# Side-chain recognition between a nanobody and a RelE/ParE family toxin

The target was a bacterial RelE/ParE family toxin from a type II toxin-antitoxin system.

Target sequence: MADRRPNYKVLPLPIVQKWATKKLSTAQLREGIKLVRQLRFYPAVPDLKIERCGDGLKIDIEHSSIGQQGWLRAVFCVDEKSKTIYVVHLFWKKTNAILVADRVLADQRISALKHALTRGQKPWR

Starting nanobody, numbered sequentially along the chain: QVQLQESGGGLVQAGGSLRLSCTVSGRISSLSSMGWFRQAAGKGREFVAAMLLRNGRTYHTDSVKGRFTISKDSAKNTMYLQMNSLKPEDTAVYYCAHSEIFFLSEEPEDYANWGQGTQVTVSS

In silico complex, binder last:
Amino acid sequence: MADRRPNYKVLPLPIVQKWATKKLSTAQLREGIKLVRQLRFYPAVPDLKIERCGDGLKIDIEHSSIGQQGWLRAVFCVDEKSKTIYVVHLFWKKTNAILVADRVLADQRISALKHALTRGQKPWR
Amino acid sequence: QVQLQESGGGLVQAGGSLRLSCTVSGRISSLSSMGWFRQAAGKGREFVAAMLLRNGRTYHTDSVKGRFTISKDSAKNTMYLQMNSLKPEDTAVYYCAHSEIFFLSEEPEDYANWGQGTQVTVSS
């Protein structure tokens, strides 16, 4: 396990990074990095429950320090050409089902991301 | 093509102080983090401290907390590590490093760009 090589680079979109640094404590940020590290090994991530979410994929972050305000949920998509996983939305999970607003926002960001990547642009704006 | 260069290392007596500098050339995002790592002879790279460039939030490993302070001077594109109350076990090559996407990570593999290192030697 310690000798595994990552398959992917993981890049949270700038708007996700801005949200996280504004809304999360240092402890929550450090727990979030643990999750991001596991996604570098996608799809061989048996400790993560990855589910489809609209045009993307989602995981829930289950940690007591994070869960004091509810659970975090991340939506991401995979770009096989660049071997990059983009985290497109990060938000507090309020219910087991994803809210329509969060799904729609994530899908909009995935669409914008795919258009930028098709044109050879970096998704960082 | 971010390039990092450390300076300020040297020989110092136990209990003394040093200030390391990391000069950044090239473009880095304000959403990234910078860190300091160290490597003692025969050991792996050990996390020392990190800073989020956006808001200056910092994290220091327990063994240096209270003695070392990471900071930056945005006008000079320079990050610093102020090291006070130095001990012989602080002897190591110190590296500055840059990560675009990982918040305050302790793991060396999360950092994409590295400096060449500067030697700090603390004598008894």

All structures and binding outcomes described here were computed rather than measured.

## Trial 1: L31D and L52Y

Binder Leu31, in CDR1, rested against target Pro14, while Leu52, in CDR2, only grazed target Thr21 and Leu29. Together, L31D and L52Y were predicted to make the nanobody a tighter binder than the starting design, and both were kept.

Asp31 stayed against Pro14, and the larger Tyr52 lay against Lys18 and Thr21 on a target helix. Binder Phe102 also gained contact with target Val10 and Arg37. Fuller coverage of the helix may have helped, but neither substitution could be credited alone.

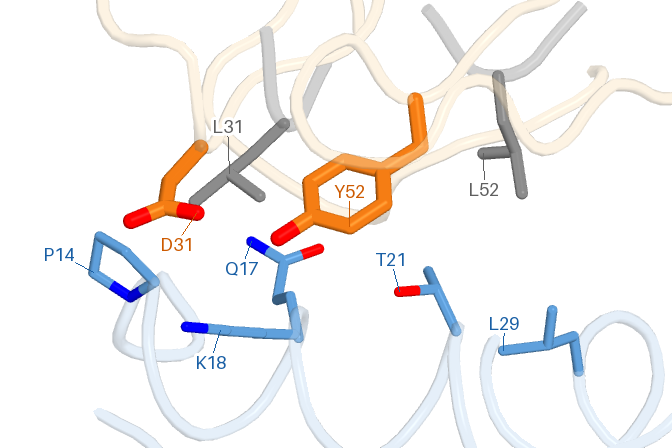
L31D and L52Y near target Pro14, Lys18 and Thr21, with old side chains gray, new ones orange and target residues blue. Each close-up shows one of several predicted models, with close polar atoms joined by dashes; the discussion ignores those that don't recur across predictions.

## Trial 2: Y59Q and E107Q

Binder Tyr59, in CDR2, touched target Thr26 and Arg30 and hydrogen-bonded to the latter, while Glu107, in CDR3, lay against target Arg37. For the variant carrying Y59Q and E107Q, the computed result was a large loss of binding relative to the best design so far.

The variant could not be placed reliably on the target, so no contacts were available to explain the loss. Both substitutions were dropped.

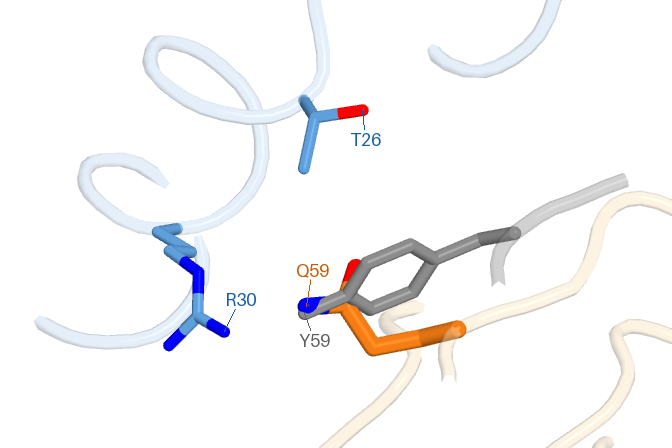
Y59Q with target Thr26 and Arg30.

## Trial 3: F103P

Binder Phe103, in CDR3, sat against the helical target residues Gln17 and Thr21. F103P greatly improved predicted binding and was carried forward.

Proline retained both contacts. Binder Tyr52 now reached Gln17 and hydrogen-bonded to the backbone of target Lys18, and binder Leu104 met target Leu29. The compact, rigid ring probably shaped CDR3 so that surrounding residues could settle closer.

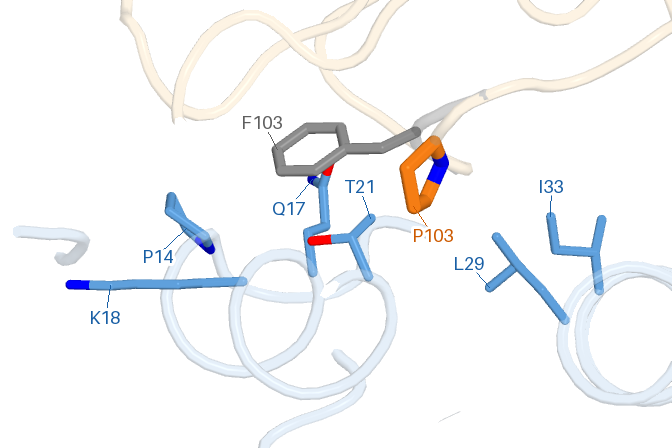
F103P with target Gln17, Thr21 and Leu29.

## Trial 4: D31V

D31V put a branched hydrophobic side chain where binder Asp31 touched target Pro14. With it in place, modelled binding fell, and Asp31 was retained.

Val31 touched target Pro14 and Gln17, but binder Tyr52 lost its contact with target Lys18, including the backbone hydrogen bond. The added contact apparently did not repay the disturbance nearby.

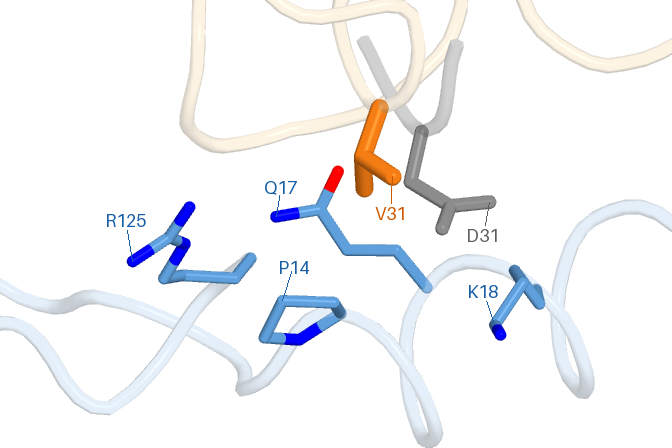
D31V with target Pro14, Gln17 and Lys18.

## Trial 5: F102L

Binder Phe102, in CDR3, spanned the target's strand residues Val10 and Pro12 and helical residues Ile33, Val36 and Arg37. The predicted effect of F102L on binding was strongly detrimental, and it was discarded.

Leucine reached only Pro12 and Arg37, and the hydrogen bond from binder Tyr52 disappeared. This largely nonpolar patch seemed to need the breadth of an aromatic ring as well as its hydrophobicity.

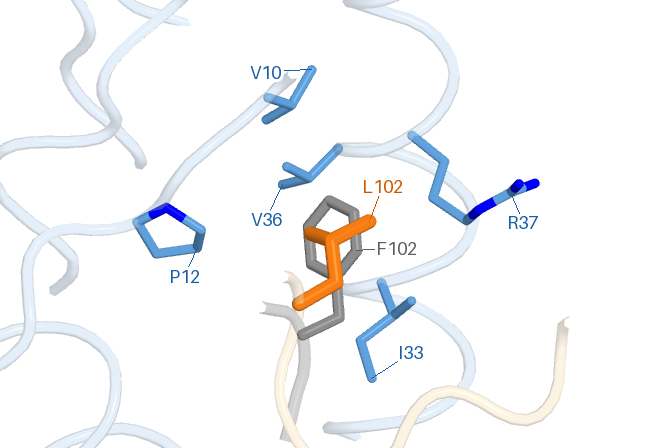
F102L with target Val10, Pro12, Ile33, Val36 and Arg37.

## Trial 6: R57L

Binder Arg57, in CDR2, lay against target Thr21 and hydrogen-bonded to Thr26 and to the backbone of Thr21 and Leu24. R57L left the nanobody a much weaker binder in the prediction and was not kept.

Leucine merely brushed target Thr21, Thr26 and Leu29, and binder Asp31 and Tyr52 also lost contacts. Backbone carbonyls are often exposed where a helix gives way to a loop, and arginine likely supplied donors that a hydrocarbon side chain could not.

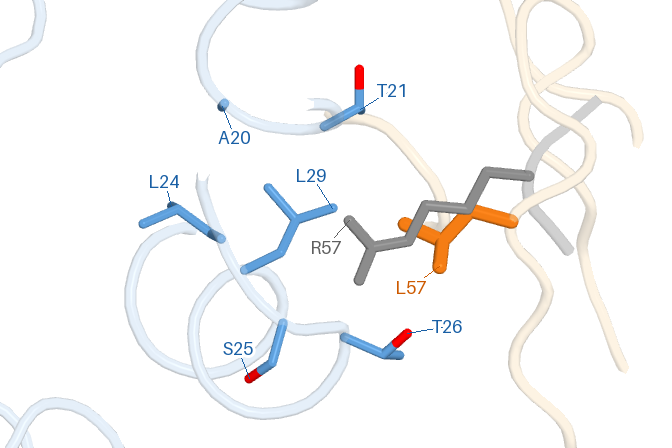
R57L with target Thr21, Leu24, Thr26 and Leu29.

## Trial 7: D31F

D31F replaced the binder's small acidic residue beside target Pro14 with an aromatic one. It was expected to make the nanobody a looser binder than the best design so far, and was set aside.

Phe31 contacted target Pro14 and Lys18, yet binder Tyr52 lost its hydrogen bond to the Lys18 backbone, as it had with valine. Aspartate may have suited the neighborhood of this lysine better, although no salt bridge was seen.

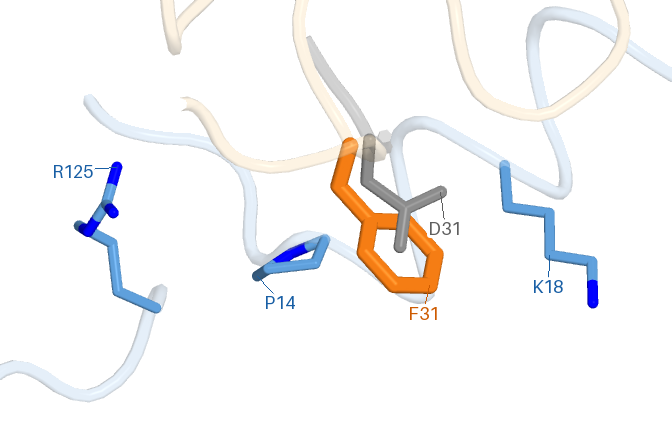
D31F with target Pro14, Lys18 and Arg125.

## Trial 8: P103L

Binder Pro103 nestled against target Gln17 and Thr21. When the P103L variant was examined, the result was a large predicted loss of binding, so proline stayed.

Leucine touched the same residues, and the binder backbone at positions 102 and 103 gained hydrogen bonds to Gln17. However, binder Asp31 left target Pro14, and binder Tyr52 lost its Gln17 contact and its hydrogen bond. Proline's value therefore seemed to lie in how it arranged the wider interface.

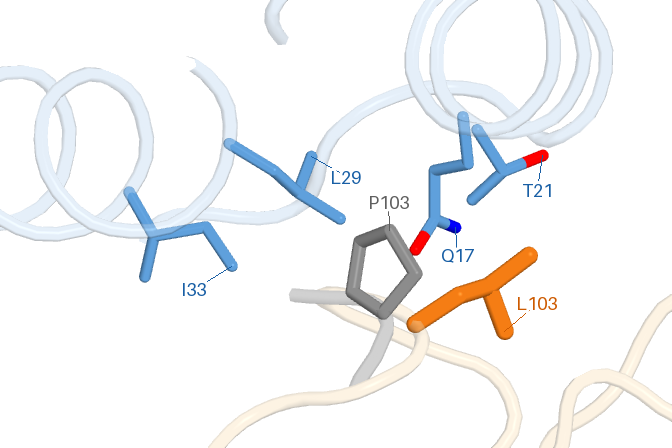
P103L with target Gln17 and Thr21.

## Trial 9: R57Q

R57Q put a shorter, neutral polar residue where binder Arg57 bonded to target Thr21, Leu24 and Thr26. It sharply weakened computed binding and was rejected.

Glutamine kept a hydrogen bond to Thr26 but lost those to the Thr21 and Leu24 backbone, and binder Asp31 and Tyr52 again shed contacts. Polarity alone appeared insufficient without arginine's reach and charged guanidinium group.

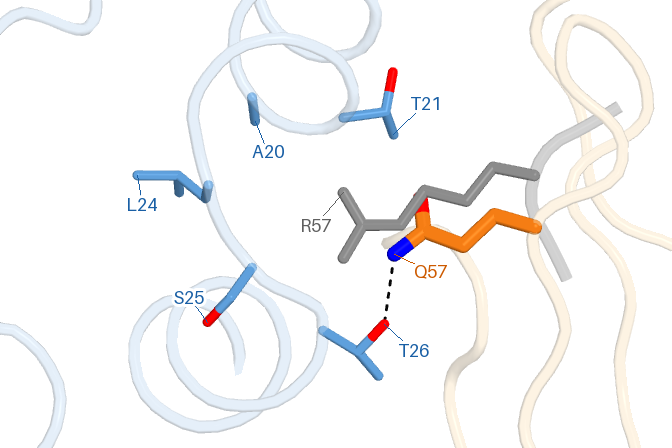
R57Q with target Thr21, Leu24 and Thr26.

## Trial 10: E109D

Binder Glu109, in CDR3, formed a salt bridge with target Arg40. With E109D in place, predicted binding stayed about level, and glutamate was retained.

The shorter aspartate lost the bridge and only skimmed target Arg37. That particular ion pair probably contributed little, as is common where water competes for charged groups.

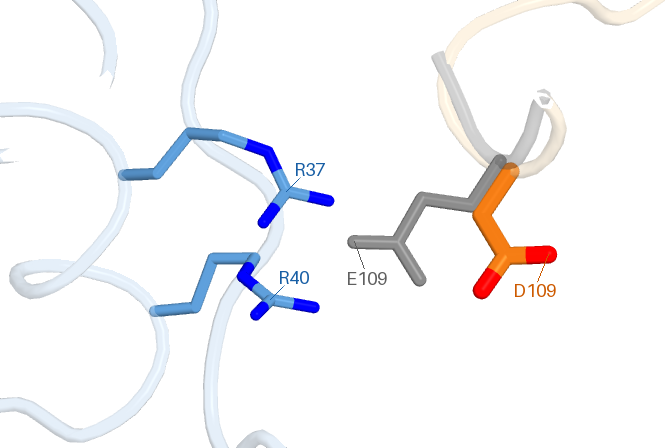
E109D with target Arg37 and Arg40.

## Trial 11: Y52L and L104M

Binder Tyr52 covered target Gln17, Lys18 and Thr21 and bonded to the Lys18 backbone, while Leu104, in CDR3, touched target Leu29. The joint effect of Y52L and L104M on modelled binding was detrimental, and neither was adopted.

Leu52 kept only Thr21, and Met104 scarcely reached target Thr26 and Leu29. Hydrogen bonds from binder Asn55 to Thr21 and binder Arg57 to Thr26 also vanished. Poorer packing at either substituted position could have caused the loss.

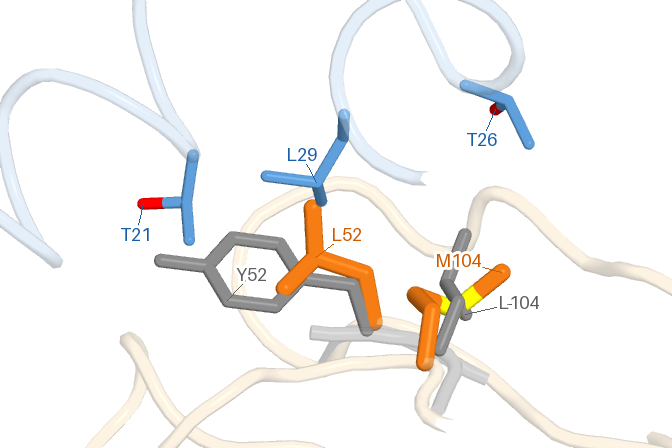
Y52L and L104M with target Thr21, Thr26 and Leu29, the old binder laid onto the new pose.

## Trial 12: Y59L

Binder Tyr59 leaned on target Thr26 and Arg30. Y59L left the nanobody an about equally good binder by prediction, and tyrosine remained.

Leucine held on to Thr26 but gave up Arg30. Neither the aromatic ring nor its hydroxyl therefore seemed essential in this design.

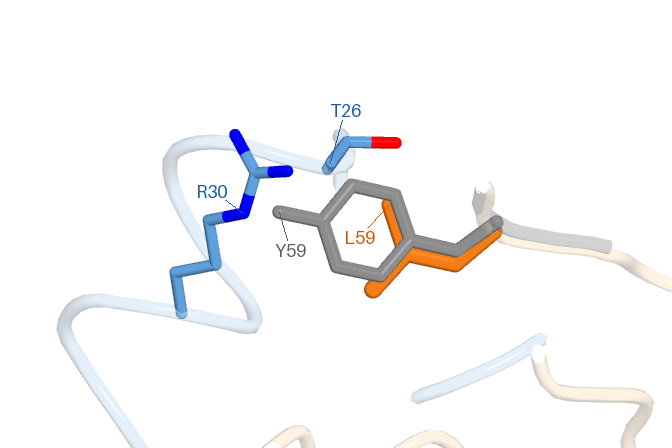
Y59L with target Thr26 and Arg30.

## Trial 13: Y52E

Y52E exchanged the binder ring lying across target Gln17, Lys18 and Thr21 for a flexible acid. It was predicted to make the nanobody a far looser binder than the best design so far, and was dropped.

Glu52 touched only Thr21, and the hydrogen bonds from binder positions 52 and 55 were lost. No salt bridge to Lys18 formed. The helix face apparently rewarded a broad ring with a hydrogen-bond donor more than a complementary charge.

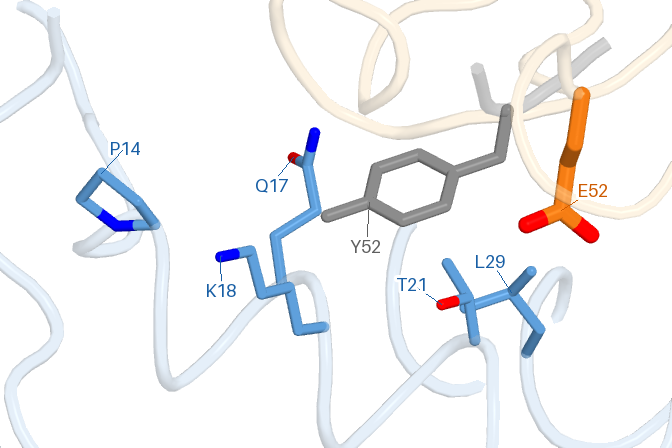
Y52E with target Gln17, Lys18 and Thr21.

## Trial 14: R57E

R57E reversed the charge of the binder residue that bonded to target Thr21, Leu24 and Thr26. The computed result for this variant was a large loss of binding, and Arg57 stayed.

No dependable bound arrangement emerged. On chemical grounds, a carboxylate would have been unable to donate hydrogen bonds to the target's backbone carbonyls.

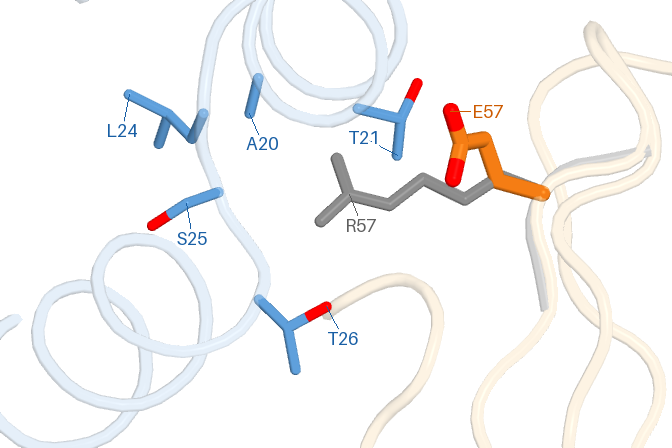
R57E with target Thr21, Leu24 and Thr26, the variant laid onto the earlier design's pose.

## Trial 15: R57L and Y59Q

Binder Arg57 engaged the target backbone at Thr21 and Leu24, and nearby Tyr59 touched target Thr26 and Arg30. Combining R57L with Y59Q greatly weakened predicted binding, and the pair was discarded.

Leu57 rested against Thr21 and Thr26, and Gln59 hydrogen-bonded to Arg30, but arginine's hydrogen bonds were gone, as were those of binder Tyr52 and Asn55. R57L alone had already been very costly, so the effect of Y59Q remained unclear.

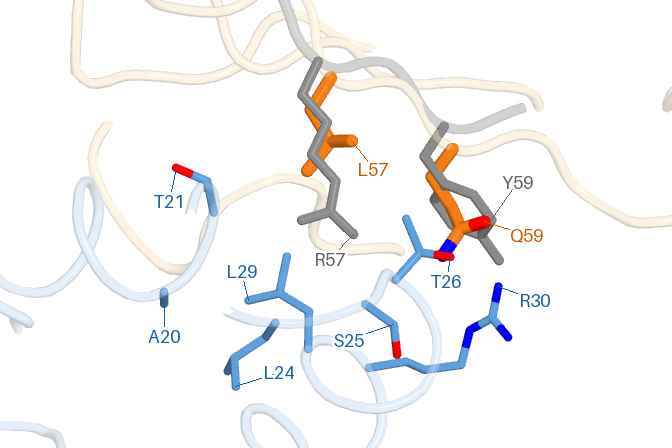
R57L and Y59Q with target Thr21, Leu24, Thr26 and Arg30.

## Trial 16: R57Y

R57Y introduced a large aromatic residue where binder Arg57 met target Thr21, Leu24 and Thr26. With it in place, modelled binding fell steeply, and arginine was again retained.

The variant's position on the target was too uncertain for contacts to be read. A single hydroxyl on a rigid ring presumably could not reproduce arginine's spread of donors.

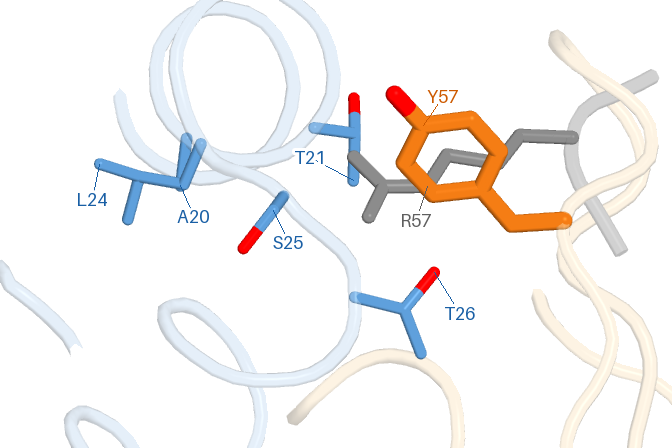
R57Y with target Thr21, Leu24 and Thr26.

## Trial 17: I101T

Binder Ile101, in CDR3, made a nonpolar contact with Leu11 on a target strand. The predicted effect of I101T on binding was favorable, and it joined the best design so far.

Threonine traded that contact for a hydrogen bond to the backbone of target Val10. It kept isoleucine's branching close to the main chain, while its hydroxyl probably satisfied an available polar group on the strand.

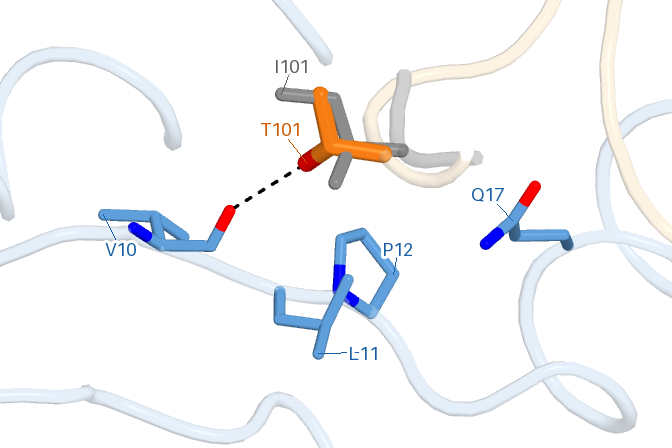
I101T with target Val10, Leu11 and Pro12.

## Trial 18: P103A

P103A removed the ring with which binder Pro103 touched target Gln17 and Thr21. It left the nanobody a weaker binder in the computation and was not kept.

Alanine hydrogen-bonded to Gln17 through its backbone but lacked proline's packing. Binder Tyr52 lost its bond to target Lys18, Leu104 its contact with target Leu29, and Glu109 a salt bridge it had by then formed with target Arg37. Since larger and smaller residues both fared worse, proline's constrained shape probably mattered more than size alone.

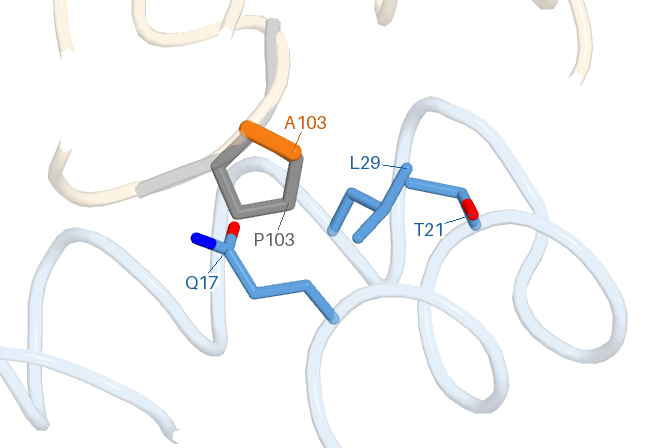
P103A with target Gln17, Thr21 and Leu29.

## The design carrying L31D, L52Y, I101T and F103P

The best design overall combined these substitutions. It was predicted to bind far better than the starting nanobody, and its interface was modelled with confidence.

Final sequence: QVQLQESGGGLVQAGGSLRLSCTVSGRISSDSSMGWFRQAAGKGREFVAAMYLRNGRTYHTDSVKGRFTISKDSAKNTMYLQMNSLKPEDTAVYYCAHSETFPLSEEPEDYANWGQGTQVTVSS

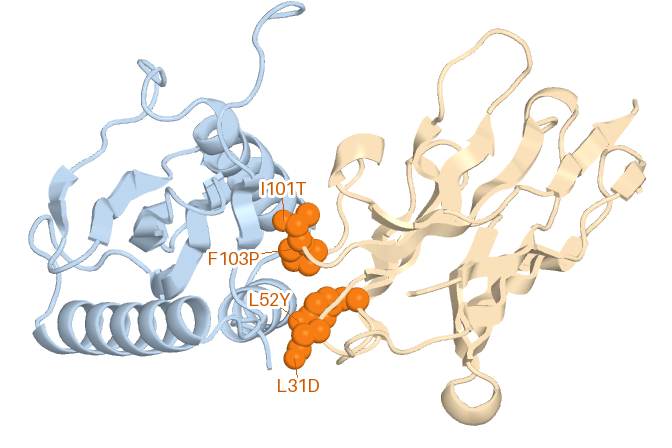
The whole final complex, with the target pale blue, the binder pale orange and side chains that differ from the start as orange spheres.

## What the target favored in a binder

The predictions favored binder side chains that hydrogen-bonded to the target's backbone. In the final design, Arg57 reached that backbone at Thr21, Leu24 and Ser25, Tyr52 at Lys18, and Thr101 at Val10. They also favored a broad aromatic at binder position 102, spanning the target's strand and helix, and a rigid proline at 103. At binder position 31, aspartate was preferred to valine or phenylalanine.

Other binder positions appeared more tolerant: 59 accepted leucine, and 109 accepted a shorter acid. Binder Glu106, Glu109 and Asp110 formed salt bridges with target Arg30 or Arg37, although the need for their charges was not tested.

The changes to avoid, by these predictions, were replacing binder Arg57 with leucine, glutamine, glutamate or tyrosine, removing the ring at 52 or 102, and giving up Pro103. A new local contact was no assurance of better predicted binding, and several variants that gained one while loosening Tyr52's hold on the target helix fared worse.